The binder, a nanobody, covers a surface made mostly of loops on the C-terminal cupin domain of a type II phosphomannose isomerase from Anthocerotibacteraceae. Exposed hydrophobic side chains lie there among acidic and basic ones. All structures and binding changes described here come from computation, not laboratory measurement.

Target: MPESEAQEVQKFYGSSTILESGKRYRINRVVLEPGRRIMAQLHYHRSEHWIVVTGTIRVECDEKVVLVHEGQSTFVPRCTRHRVENPGKVPAVVIEVQSGEYLNEEDVVRFPEVGELNPGDNPLSHP

Starting nanobody: QVQLVESGGGSVQAGGSLRLSCAASGTSDKIKVFGWFRQAPGKEREGVAALNRKSGSTYYADSVKGRFTVSLDNAKNTVYLQMNSLKPEDTALYYCAALPGSGKLTLEPEYYDYWGQGTQVTVSA

Backbone model:
Amino acid sequence: MPESEAQEVQKFYGSSTILESGKRYRINRVVLEPGRRIMAQLHYHRSEHWIVVTGTIRVECDEKVVLVHEGQSTFVPRCTRHRVENPGKVPAVVIEVQSGEYLNEEDVVRFPEVGELNPGDNPLSHP
Amino acid sequence: QVQLVESGGGSVQAGGSLRLSCAASGTSDKIKVFGWFRQAPGKEREGVAALNRKSGSTYYADSVKGRFTVSLDNAKNTVYLQMNSLKPEDTALYYCAALPGSGKLTLEPEYYDYWGQGTQVTVSA
């Protein structure tokens, strides 16, 4: 097991691990705990490809909402407001490939749901 | 990447005190706000206190005002939560969190990008 293990970072929604970084890409393993979400956001300088390994995620991309099941993927263009949620009852494991010229974590605009919803609120019924 | 490690949790009787520590490492120089959160069994994670690293400004949940004090030792990259006059309802898993992108003093957990594993505080009657 010689390769140094990438460090798992704890997040409110679960965890994120950088698996590999290059000049114009970054590959993350993202774990979304049941009922958790990544706050709606956009990036000016990157696009994202989300590949579901385990479970199901709900991806809102501007006005489009899709369920992405195990083995499926979806693409988020740059400058596109998106929200990623685990609507299920088991952890979702997802590979996220970020592509772009500027992958610094500061390249984020967040869209909080102020005054209406908290992370634990459930505007949609769980099945 | 920022790593946060909490310590100092334990069991105490009501009226007692505990001091929690959160050591920050990695690229911790980018952190602008530290937050303390807690989660009791069966409840949602709630904000307890926040501290702006640059200004030293603080913000507290109403339930802990006057009893809890957040502070920072910049030299050690360690934030503290002094908890006095503890009550059974303070029993929870306490988390340290960090926000690098904004100096916003907020108790909303979704803003915080980095989280520790938590330290248990148990207050018996």

Residues are numbered sequentially along each chain, not by an antibody scheme. At the start, binder R45, P109, E110 and W115 gather around target F12. In the binder's CDR3 loop, E110 and D113 form salt bridges with target R37 and R110 respectively, and Y114 hydrogen-bonds to target E105. Each candidate mutates the working design, the best nanobody so far, and is compared with it.

## Candidate 1: Y111W

Y111W, in CDR3, is predicted to stabilize the complex. The tyrosine rests against target M39 and P112; tryptophan keeps these contacts and also reaches target R110 as the binding pose shifts. Its larger ring probably covers this patch more fully. The mutation is kept.

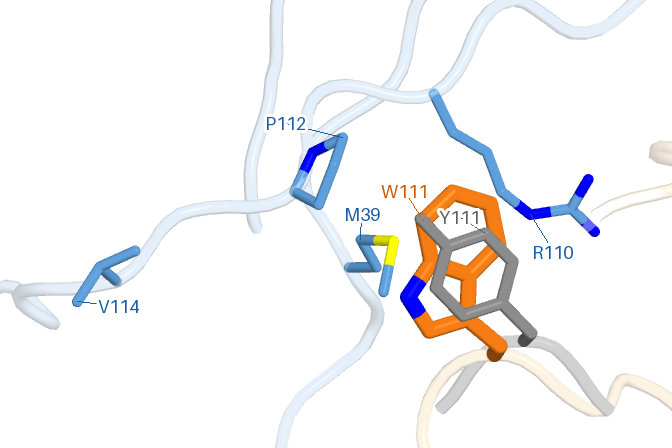
Y111W beside target M39, R110, P112 and V114, with the old side chain in gray, the new one in orange and target residues in blue. Each close-up shows one of several predicted models, with close polar atoms joined by dashes; a bond that most other predictions lack is treated as absent in the text.

## Candidate 2: E108I

With E108I, also in CDR3, predicted binding is stronger. Glutamate has no lasting contact, whereas isoleucine lies against target E116 and L117, plausibly suiting a spot both acidic and hydrophobic. Binder Y59 and L107 now engage target N118, and binder W111 hydrogen-bonds to the target E116 backbone, although binder E110 loses its salt bridge. I108 joins the working design.

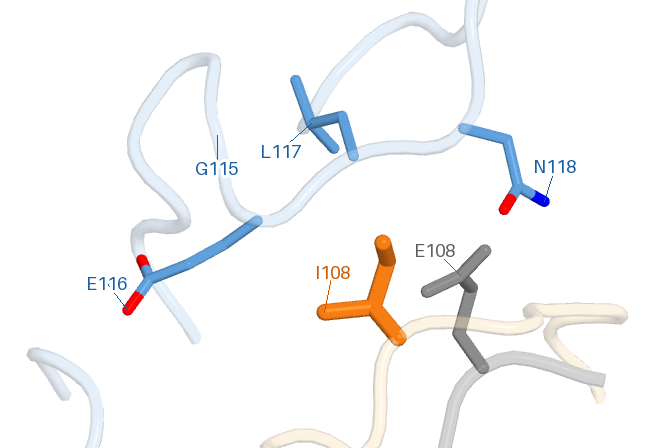
E108I with target G115, E116, L117 and N118.

## Candidate 3: W111Y

The reversion W111Y weakens predicted binding. Tyrosine still touches target M39, R110 and P112 and gains a backbone hydrogen bond to that arginine, but the bond to the target E116 backbone disappears. This suggests that the indole contributes a well-placed donor as well as bulk. W111 stays.

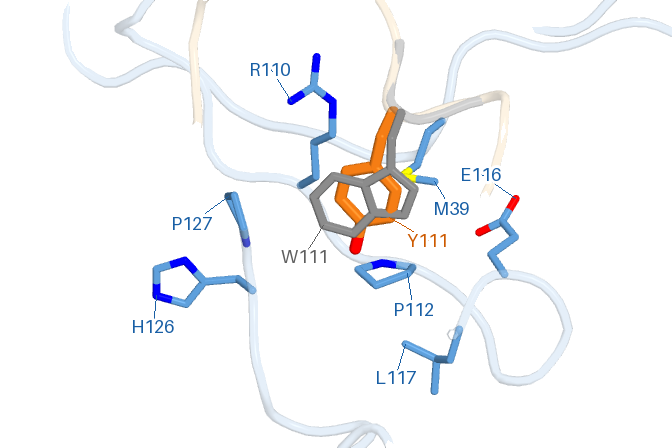
W111Y among target M39, R110, P112, E116, L117, H126 and P127.

## Candidate 4: G103I

G103I, in CDR3, leaves predicted binding about the same. Glycine makes no persistent contact, and isoleucine only grazes target P127, apparently burying too little surface to matter. The mutation is not adopted.

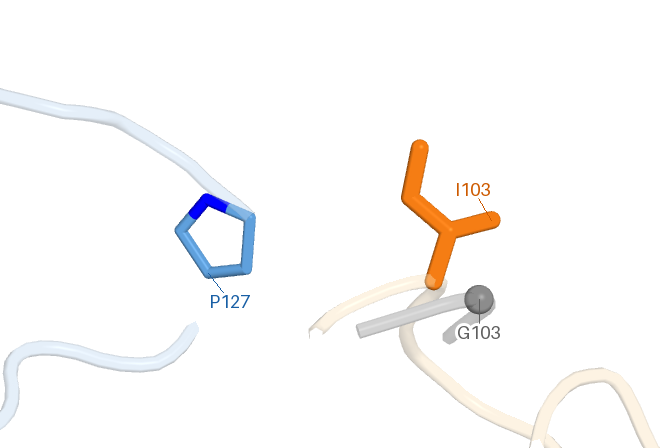
G103I near target P127.

## Candidate 5: P100F

Predicted binding is stronger with P100F in CDR3. Like proline, phenylalanine sits against target E105, but it adds a backbone hydrogen bond to target R110. In CDR1, binder K30 gains a salt bridge with target E106, while binder W115 loses its backbone bond to target Q10. Removing proline's constraint may let the loop settle more favorably. F100 is carried forward.

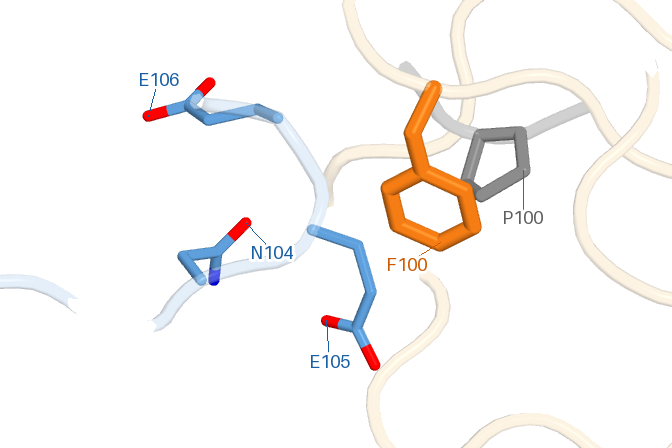
P100F with target N104, E105 and E106.

## Candidate 6: S57K

S57K, in CDR2, makes no appreciable difference to predicted binding. Neither serine nor lysine keeps contact with the target, so the added charge presumably has no partner. The working design retains S57.

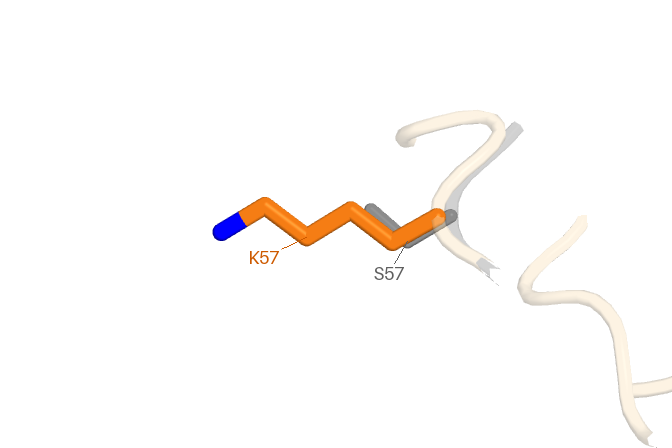
S57K, with no target residue close enough to draw.

## Candidate 7: F100Y/G101L

The CDR3 pair F100Y/G101L is predicted to destabilize the complex. Tyrosine hydrogen-bonds to target E105 but lacks the backbone bond to target R110. Leucine presses against target E105 and V108, where glycine only skimmed the surface. Despite new contacts elsewhere, binder K30 loses target E106 and binder Y59 loses target N118. Bulk at 101 may displace the loop, but the effects cannot be separated. Both mutations are dropped.

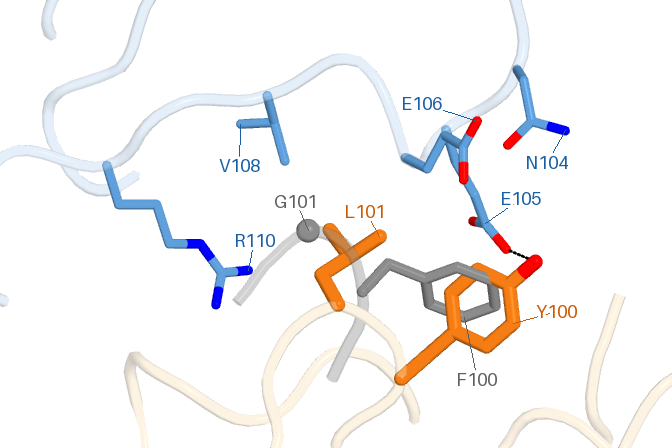
F100Y/G101L with target N104, E105, E106, V108 and R110.

## Candidate 8: K104E/E110D

The CDR3 pair K104E/E110D is predicted to stabilize the complex. Aspartate at 110 stays against target F12 and restores the salt bridge with target R37, though it lies near the acidic target E116. Glutamate at 104 replaces a salt bridge to target D121 with a like-charge approach. The contacts make D110 the more plausible contributor, but neither mutation is tested alone. Both enter the working design.

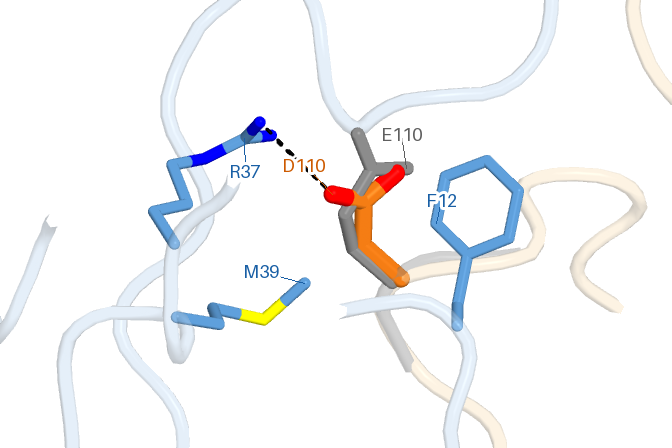
E110D with target F12, R37 and M39.

## Candidate 9: W111V

W111V makes predicted binding much weaker. Tryptophan spans target M39, R110 and P112 and bonds to the target E116 backbone; with valine, the nanobody cannot be placed reliably. A small branched side chain probably cannot replace the ring's surface or its donor. W111 is retained.

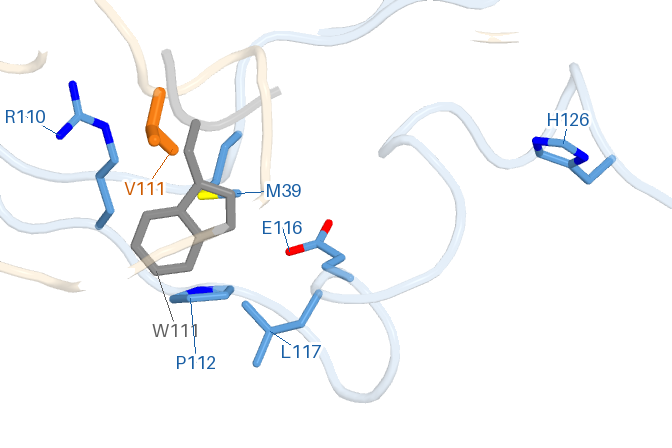
W111V among target M39, R110, P112, E116, L117 and H126.

## Candidate 10: G101S

With G101S, predicted binding is weaker. Glycine lightly brushes target E106, V108 and R110. Serine hydrogen-bonds to that arginine, but binder F100 loses its own bond to it, and binder K30 loses its salt bridge. As with leucine earlier, a side chain here seems to disturb neighboring contacts. Glycine stays.

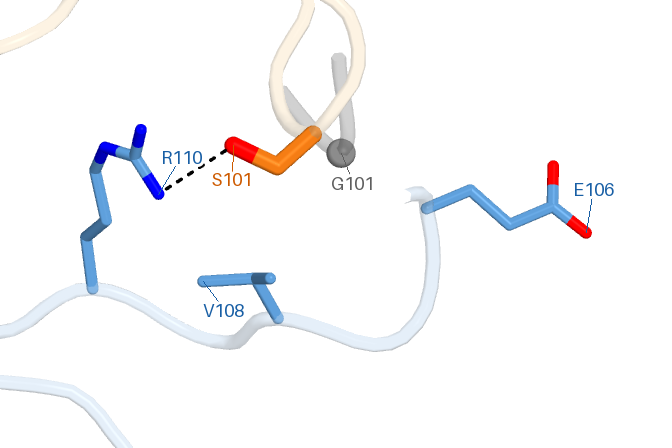
G101S with target E106, V108 and R110.

## Candidate 11: P109I

P109I, in CDR3, is predicted to destabilize the complex. Either residue contacts target F12, but with isoleucine, binder D110 leaves that ring, binder Y59 leaves target N118, and binder W111 loses its bond to target E116. Proline may hold the loop in a useful shape, and it remains in place.

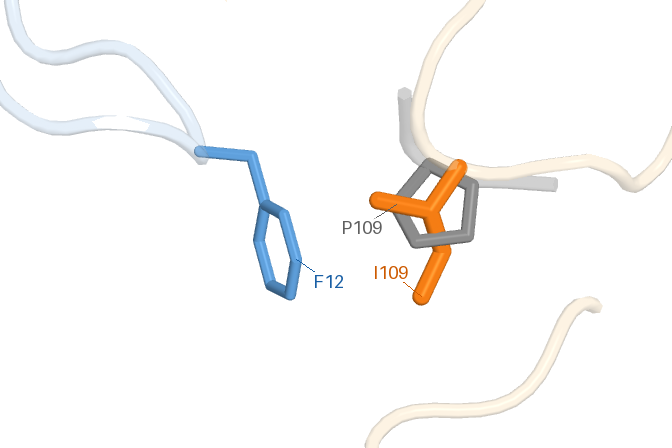
P109I beside target F12.

## Candidate 12: L105I

Predicted binding is far weaker after L105I in CDR3. Leucine makes a backbone hydrogen bond to target N118, which isoleucine scarcely reaches. Binder I108 also loses target L117, and binder W111 its bond to target E116. Branching next to the backbone may distort this stretch, despite the similar hydrophobicity. L105 is kept.

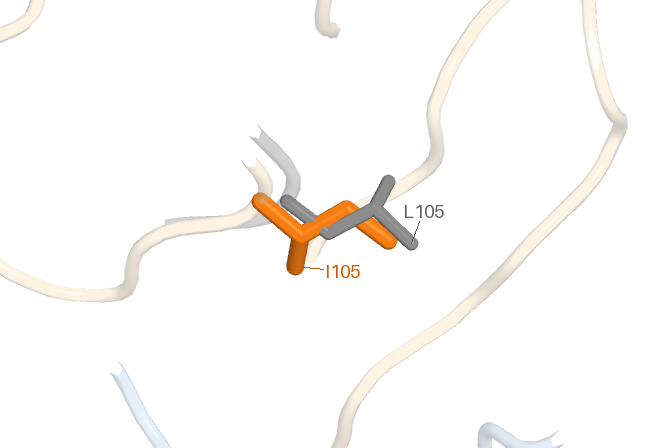
L105I, with no target residue near enough to show.

## Candidate 13: G101A/Y114K

G101A/Y114K, both in CDR3, is predicted to destabilize the complex greatly. Tyrosine lies against target V9 and E105 and hydrogen-bonds to the latter; the mutant has no dependable pose to compare. Losing the ring, crowding position 101, or both could be responsible. Neither mutation is adopted.

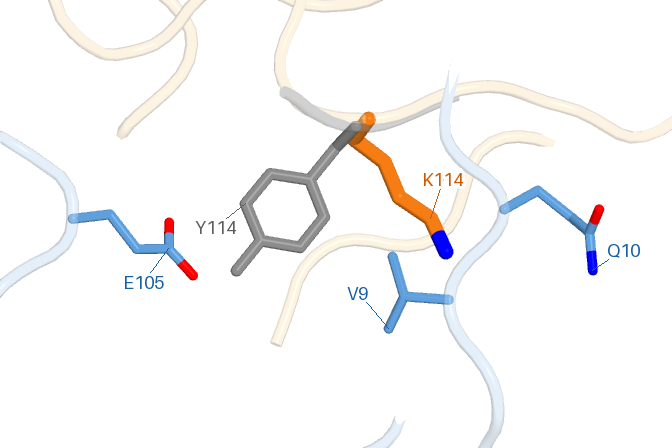
Y114K with target V9, Q10 and E105.

## Candidate 14: I108T

I108T gives weaker predicted binding. Threonine does not maintain isoleucine's contacts with target E116 and L117, and hydrogen bonds from binder L107 to target N118 and binder W111 to target E116 vanish. Together with the earlier glutamate, this suggests a need for hydrophobic bulk. I108 remains.

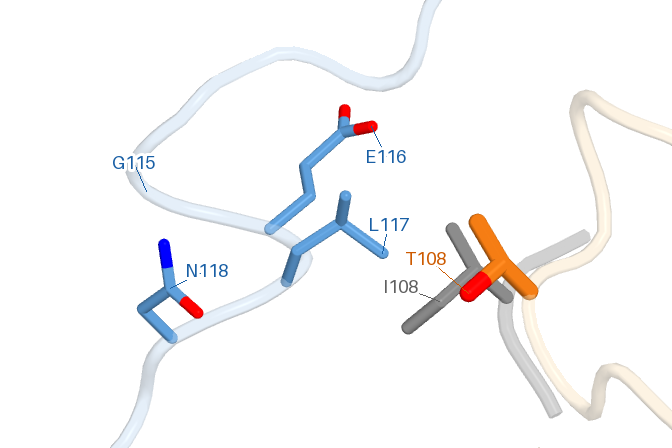
I108T with target G115, E116, L117 and N118.

## Candidate 15: L105D/P109R

With L105D/P109R, predicted binding is much weaker. Aspartate loses the backbone bond to target N118 and only brushes target L124, while arginine still meets target F12. The pose shifts: binder S102 gains backbone bonds to target V108 and R110, but binder R45 leaves target F12 and binder Y59 leaves target N118. Both positions are sensitive in earlier candidates, so either mutation could contribute. Both are discarded.

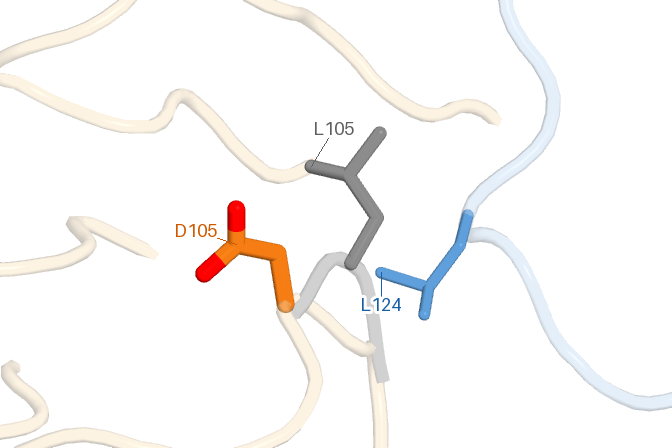
L105D near target L124.

## The resulting design

The best design overall is candidate 8, carrying P100F/K104E/E108I/E110D/Y111W. Its predicted binding is much stronger than the starting nanobody's, and its interface is modelled with confidence.

Final nanobody: QVQLVESGGGSVQAGGSLRLSCAASGTSDKIKVFGWFRQAPGKEREGVAALNRKSGSTYYADSVKGRFTVSLDNAKNTVYLQMNSLKPEDTALYYCAALFGSGELTLIPDWYDYWGQGTQVTVSA

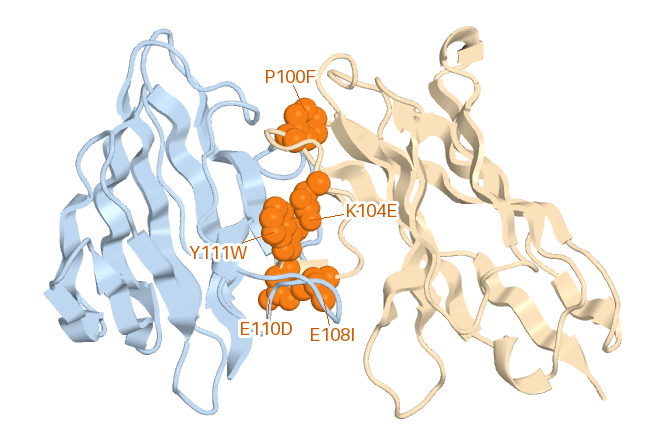
The whole final complex, with the target in pale blue, the binder in pale orange and side chains that differ from the start as orange spheres.

## What the target wants

The predictions favor an interface carried by CDR3, with tryptophan at 111 over target M39, R110 and P112, hydrophobic isoleucine at 108 against target E116 and L117, and phenylalanine rather than proline at 100 beside target E105. Acidic binder residues at 110 and 113 pair with target R37 and R110, although their individual contributions are untested.

The predictions also favor keeping binder G101, L105 and P109, probably for loop shape, and less certainly the aromatic Y114. They disfavor smaller residues at 111, polar ones at 108, added side chains at 101 and even isoleucine at 105. The mutations tried at 57 and 103, which hardly meet the target, bring no predicted gain.